Interface substitutions in a nanobody designed against flagellar protein FliL

The target was FliL from Alteromonadales, possibly a single domain of it, with the sequence: MKKGILPLILLFFFSSFSFAEEEGKTAGYAYYALEPDIITNYIKPGKRIGYVRMAVELQLENSSDLTILQHHDPLLRDAIIEILGQKSEQQIKSLSGRDEIRNECLEAINKLLVQEEGNKAVAEVIFTKYLYQ

The starting binder was a nanobody (VHH) of 113 residues: EVQLVESGGGVVQPGGSLRLSCVASRIIVSGRWMAWYRQTPGNQRDWLATISSTGSTLYADSVKGRFTVSRDNAKNTVYLQMNSLRPEDTALYYCRDYDSGYWGQGTLVTVSS

A model of the two together, with the target as the first chain:
Amino acid sequence: MKKGILPLILLFFFSSFSFAEEEGKTAGYAYYALEPDIITNYIKPGKRIGYVRMAVELQLENSSDLTILQHHDPLLRDAIIEILGQKSEQQIKSLSGRDEIRNECLEAINKLLVQEEGNKAVAEVIFTKYLYQ
Amino acid sequence: EVQLVESGGGVVQPGGSLRLSCVASRIIVSGRWMAWYRQTPGNQRDWLATISSTGSTLYADSVKGRFTVSRDNAKNTVYLQMNSLRPEDTALYYCRDYDSGYWGQGTLVTVSS
């Protein structure tokens, strides 16, 4: 009676050891840049002109709020300029003053967005440039 | 898990007052942006009042002068004092923590004679 030859199908399975559980979508941070850079002048002692230049990015709480920031861009920009206009040279130039300005901007921006849209849309204010003369 | 539990809703006559409470767990309300919203059947939630991280308060025009938001850090609680209530204030009232996006279950306010 016949010898059965079993066809040996050599299947190389890639053993995938997945230790990370798949998430449906990766939660991502969204950022909104206030362009162009914010530049303001100030009068130094002796009637000289000083400058501060800031590049400002806003980290959003939710990427769906991007349109809200785009719509209110001039309002947000004006709020930051007004805050800077109230600062002394010492406040602008010190590291602690920079941190205080950043926190003040964050509070002011979110107050405006809550009033206009009912939503606190900005998680952080980030200075990607902060230059003075 | 963040939990927000609203209470203090009920039935009140026009011109009356109610104080809503929102007790939080798994977060500390101090230094957070907290808000009150309301919802009528078939409508989206309407923003009413917010208390900021620094304690600044903001109000929608429809409730300004009648409603006051506050917090008691020792009790980890946010309040909505509602005065001069009108029939159009009838709604389900929600507390919200902006940082987590979490909502409470709501407390019902009915203003009728």

The site on FliL comprised a helical face, formed by Glu107, Asn110, Lys111, Val114 and Gln115, and the loop residues Glu61, Gly118, Asn119 and Lys120. It thus offered a hydrophobic valine amid charged and polar groups. The starting nanobody addressed it with all three complementarity-determining regions (CDRs) and part of its framework. Residues are numbered sequentially along each chain, not by an antibody scheme.

In each round, a substitution was made in the best design so far, termed the template, and the variant was compared with it. All structures and binding effects reported here were predicted by computation, and none was measured.

1. If Ser56Asp was applied to the binder, the prediction was that binding would go up. Ser56, in CDR2, had formed a hydrogen bond with target Lys111, whereas the aspartate lay against that lysine and made a salt bridge with it. The new carboxylate also came close to the like charge of target Glu107, but the favourable pairing presumably outweighed this repulsion. The variant became the template.

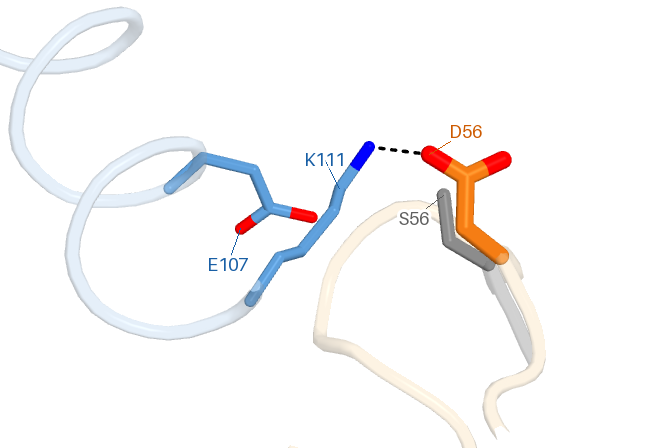
Ser56Asp beside target Glu107 and Lys111, with the old side chain in gray, the new one in orange and target residues in blue. The close-ups each come from a single predicted structure, whose polar contacts are dashed; only those that persist from model to model count as bonds in the text.

2. With Leu58Tyr in place, the binder was predicted to underperform the template by a wide margin. Leu58, in CDR2, had rested against target Lys111 and Val114. The variant could not be placed reliably on FliL, so its contacts were unknown, although a larger, rigid ring may have fitted poorly against the helix. Leucine was retained.

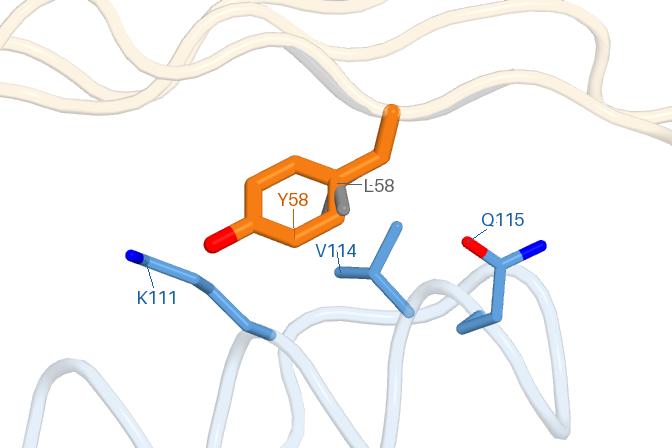
Leu58Tyr, laid onto the template's pose, with target Lys111, Val114 and Gln115.

3. Computed binding of the target after Trp33Phe deteriorated sharply. Trp33, in CDR1, had stretched across target Glu107, Asn110, Lys111 and Val114 and reached Lys120 in the loop. No dependable pose emerged for the variant, which was discarded. Phenylalanine is also aromatic, so the loss suggested that the broader surface or particular shape of the indole mattered.

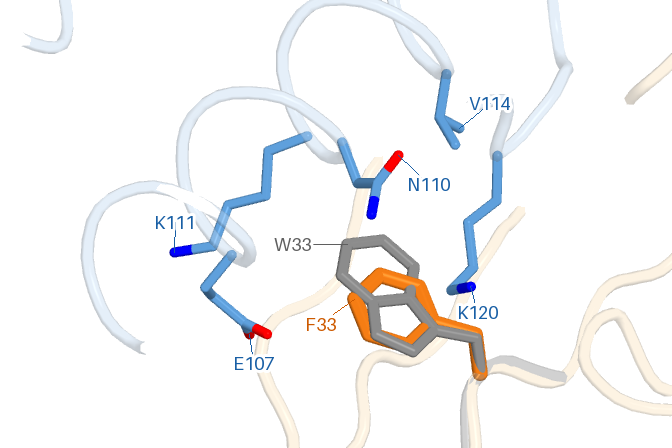
Trp33Phe, superimposed on the template's pose, among target Glu107, Asn110, Lys111, Val114 and Lys120.

4. The Trp33Asp variant was compared with the template, and its predicted binding was judged far worse. Its position on the target was uncertain. An aspartate could in principle pair with target Lys111 or Lys120, both of which the tryptophan had touched, but it offers little surface for packing and might be repelled by target Glu107. The template was unchanged.

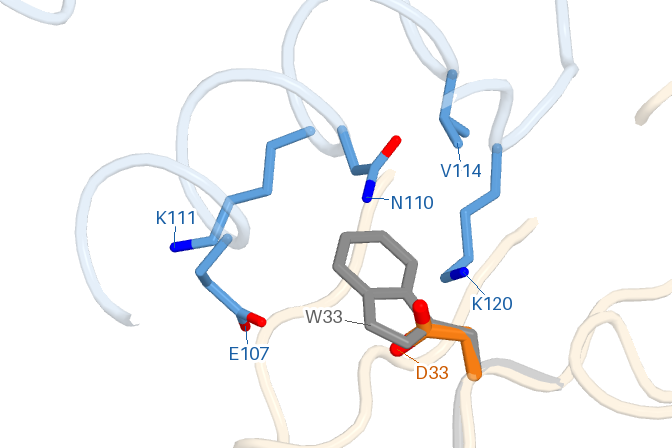
Trp33Asp, laid onto the template's pose, with target Glu107, Asn110, Lys111, Val114 and Lys120.

5. For Asp56Ile, the prediction was that binding was down substantially. The isoleucine still leaned on target Lys111 from CDR2, but could not form the aspartate's salt bridge. The pose also shifted, and binder Thr54 lost its packing against target Glu107. Nonpolar contact with the lysine seemed a poor replacement for a complementary charge, and Asp56 was kept.

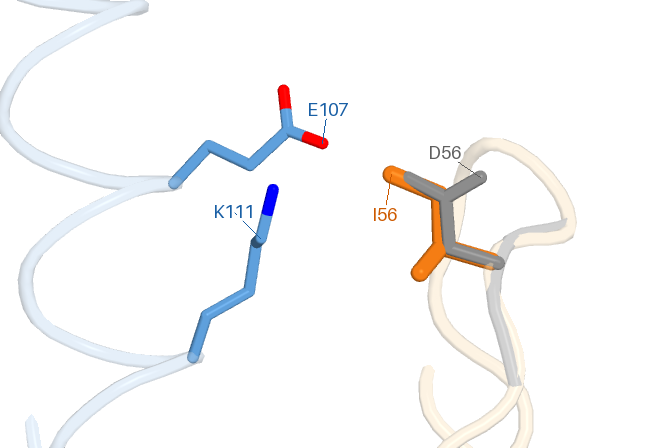
Asp56Ile near target Glu107 and Lys111, with the template laid onto the variant's pose.

6. If Asp99Thr was applied, binding was expected to fall steeply. Asp99, in CDR3, had formed a salt bridge with target Lys120, although in the starting design it also lay near the like charge of target Glu61. The variant gave no trustworthy arrangement on FliL and was set aside. Leaving the lysine without its acidic partner was a plausible cause of the decline.

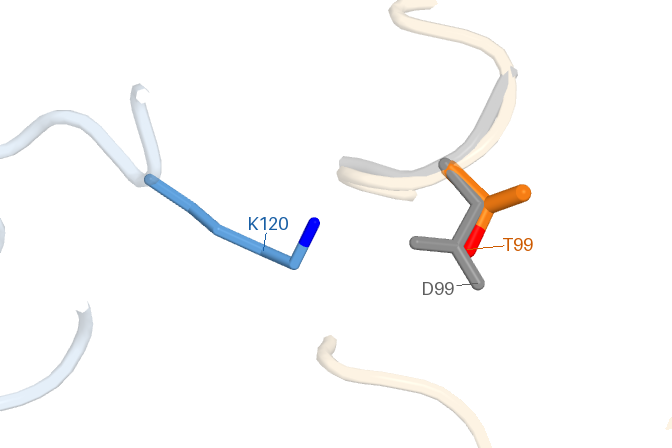
Asp99Thr, placed in the template's pose, beside target Lys120.

7. With Thr54Ser in place, the binder appeared to match the template in modelled binding. Thr54, in CDR2, had both hydrogen-bonded to target Glu107 and packed against it. Serine, which keeps the hydroxyl but lacks the methyl group, preserved only the hydrogen bond, in a shifted pose. The methyl therefore seemed dispensable, but its removal brought no advantage and threonine stayed.

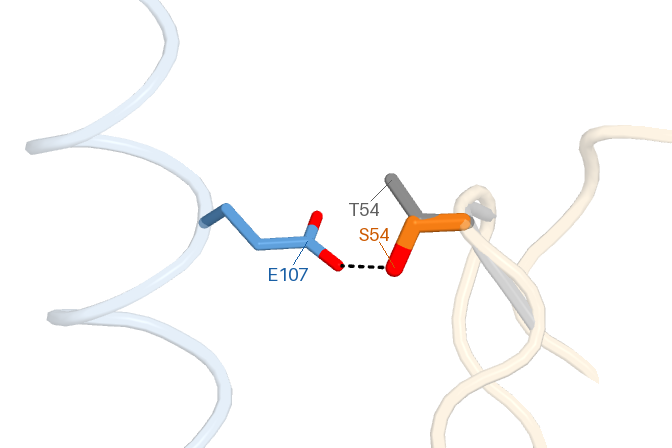
Thr54Ser and target Glu107, with the template superimposed on the variant's pose.

8. Predicted binding after Trp33Tyr deteriorated greatly. The tryptophan's span from the target helix to Lys120 had no counterpart to examine, because the variant's pose was unresolved. Tyrosine combines an aromatic ring with a hydrogen-bond donor, as tryptophan does, so the result again pointed to the size and shape of the fused rings at this CDR1 position. Trp33 remained.

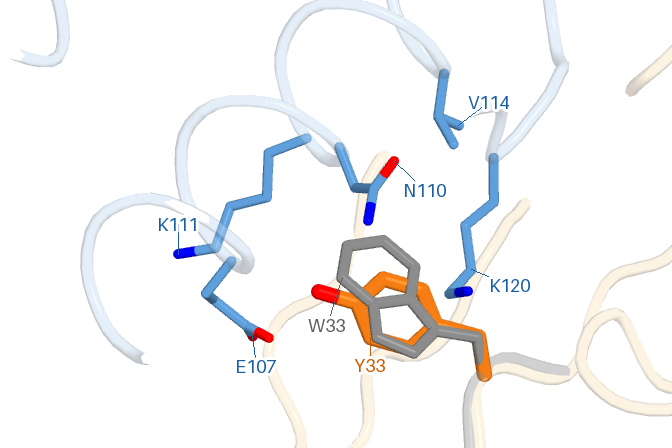
Trp33Tyr, overlaid on the template's pose, with target Glu107, Asn110, Lys111, Val114 and Lys120.

9. The Tyr98Leu variant was assessed against the template, and its computed binding was judged roughly equivalent. Tyr98, in CDR3, had hydrogen-bonded to the backbone of target Gly118 and lain alongside target Lys120. Leucine kept only the contact with the lysine. Either the tyrosine's hydrogen bond contributed little or the fit of leucine compensated for its loss. The substitution was not carried forward.

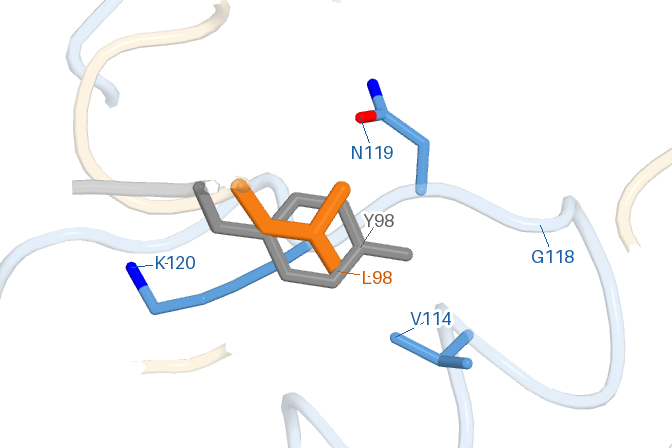
Tyr98Leu with target Val114, Gly118, Asn119 and Lys120.

10. The computed verdict on Asp56Gln was that binding was far down. Glutamine still packed against target Lys111, but a neutral hydrogen bond replaced the salt bridge, and binder Thr54 again lost its packing on target Glu107. Since both a polar and a nonpolar replacement had fared badly, the negative charge, perhaps together with a short side chain, seemed to be what suited this CDR2 position. Aspartate was retained.

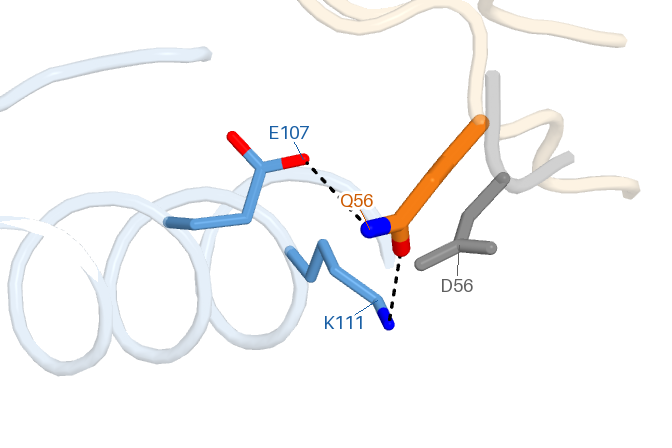
Asp56Gln beside target Glu107 and Lys111.

11. If Ser52Asn was introduced, binding was predicted to drop markedly. Ser52 had hydrogen-bonded to target Glu107, as had its CDR2 neighbours Ser53 and Thr54. Asparagine can also donate a hydrogen bond, but its bulkier amide may not have fitted within this cluster of hydroxyls. No reliable model of the complex was available to check this, and the variant was dropped.

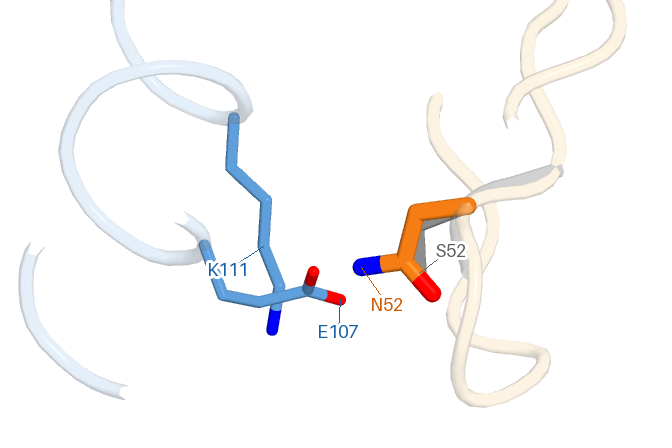
Ser52Asn, laid onto the template's pose, with target Glu107 and Lys111.

12. With Ser53Asn in place, the binder's expected affinity fell far short of the template's. Ser53 had supplied another of the CDR2 hydrogen bonds to target Glu107, while the asparagine's contacts could not be established with confidence. The longer side chain may have held its donor at an unsuitable distance or angle from the carboxylate. Serine was kept.

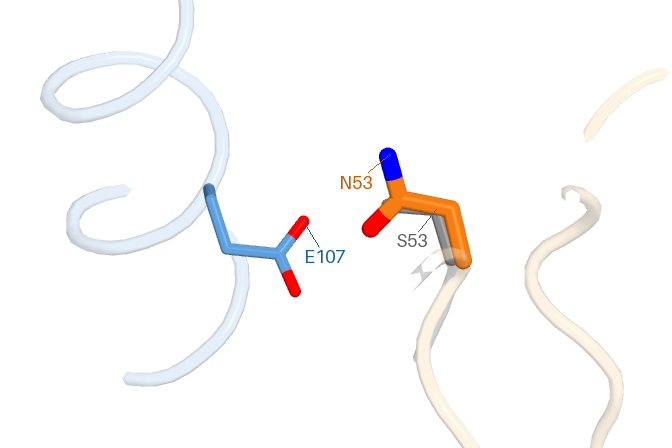
Ser53Asn, superimposed on the template's pose, beside target Glu107.

13. Modelled binding of the target after Tyr98Gln improved. From CDR3, glutamine made the same kinds of contact as tyrosine, hydrogen-bonding to the backbone of target Gly118 and resting on target Lys120, so the contacts alone did not explain the gain. A slimmer, flexible side chain may have reached the backbone with less strain. The variant, carrying Ser56Asp + Tyr98Gln, became the template.

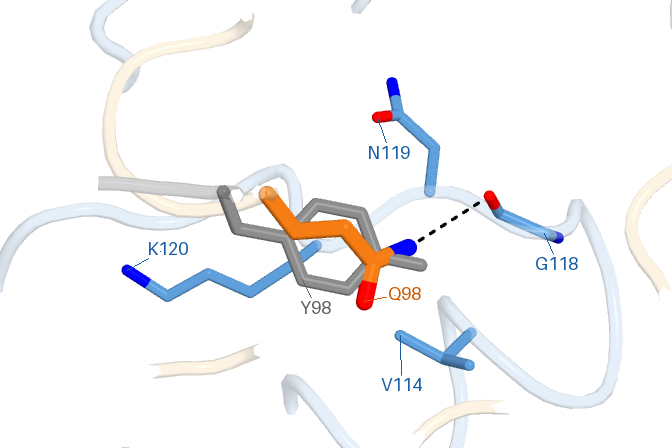
Tyr98Gln with target Val114, Gly118, Asn119 and Lys120.

14. The Leu58Ala variant was set against the template, and its predicted binding was judged much worse. No convincing pose was obtained, but alanine was probably too short to maintain the leucine's contact with target Lys111 and Val114. Together with the tyrosine result, this suggested that the CDR2 position called for a nonpolar side chain of intermediate size. Leu58 stayed.

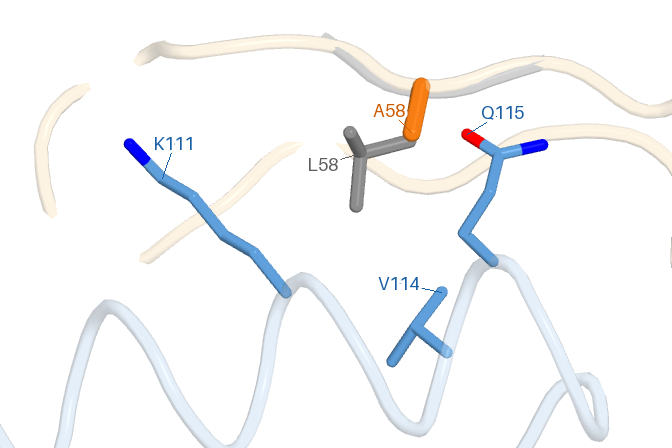
Leu58Ala, placed in the template's pose, with target Lys111, Val114 and Gln115.

15. For Gln98Trp, the calculation indicated that binding was down. The tryptophan spread from CDR3 over target Val114, Gly118, Asn119 and Lys120, but lacked the hydrogen bond to the Gly118 backbone. The pose shifted, and binder Thr54 gained a backbone hydrogen bond to target Glu107. Meanwhile, binder Trp47 and Thr50 lost their packing against target Gln115 and Val114, respectively, and binder Arg96 lost a hydrogen bond to target Asn119. The large ring apparently made its contacts at the expense of others, and Gln98 was retained.

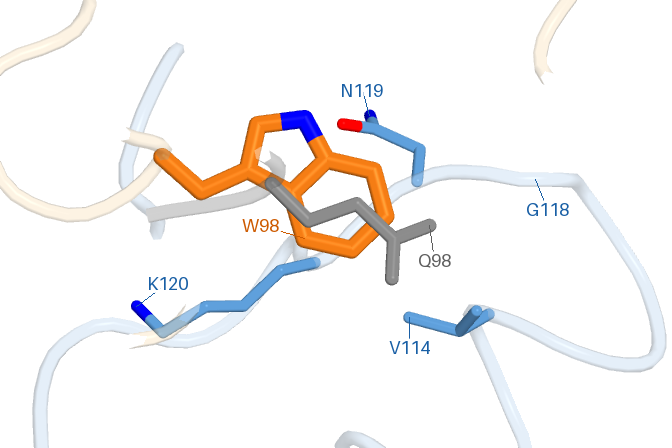
Gln98Trp among target Val114, Gly118, Asn119 and Lys120.

16. If Tyr59His was applied, binding was predicted to stay about level. Both residues hydrogen-bonded to target Gln115 through the backbone of CDR2, although the pose moved. A main-chain bond does not require a particular side chain, which probably accounted for the tolerance. The template was left as it was.

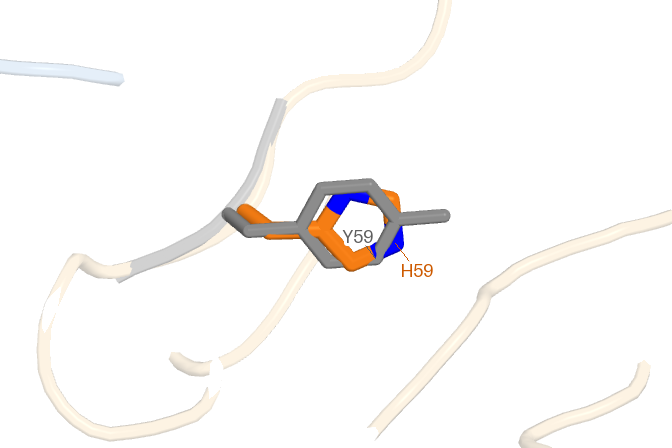
Tyr59His, with the template laid onto the variant's pose and no target residue near enough to be drawn.

The best design overall carried Ser56Asp + Tyr98Gln. Its predicted binding was far better than that of the starting nanobody, and its interface was modelled with moderate confidence. Its sequence was: EVQLVESGGGVVQPGGSLRLSCVASRIIVSGRWMAWYRQTPGNQRDWLATISSTGDTLYADSVKGRFTVSRDNAKNTVYLQMNSLRPEDTALYYCRDQDSGYWGQGTLVTVSS

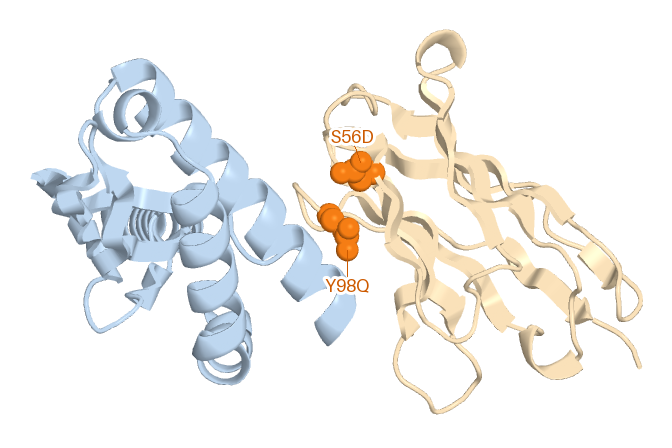
The final complex, with FliL in pale blue, the nanobody in pale orange and the side chains introduced by Ser56Asp + Tyr98Gln as orange spheres.

Taken together, the predictions favoured a binder that covered target Val114 with closely fitting side chains and complemented the charges around it. Binder Trp33 and Leu58 appeared central to that cover, accompanied by the untested framework residues Trp47 and Thr50. Aspartates at binder positions 56 and 99 paired with target Lys111 and Lys120, while small hydroxyl-bearing residues at 52, 53 and 54 surrounded target Glu107, with serine or threonine acceptable at 54. At binder position 98, glutamine bonding to the backbone of the target loop was preferred over tyrosine, leucine and tryptophan, whereas position 59 accepted tyrosine or histidine. The predictions argued against replacing Trp33, even with another aromatic residue, enlarging or truncating Leu58, removing the charge at 56 or 99, and lengthening Ser52 or Ser53 to asparagine.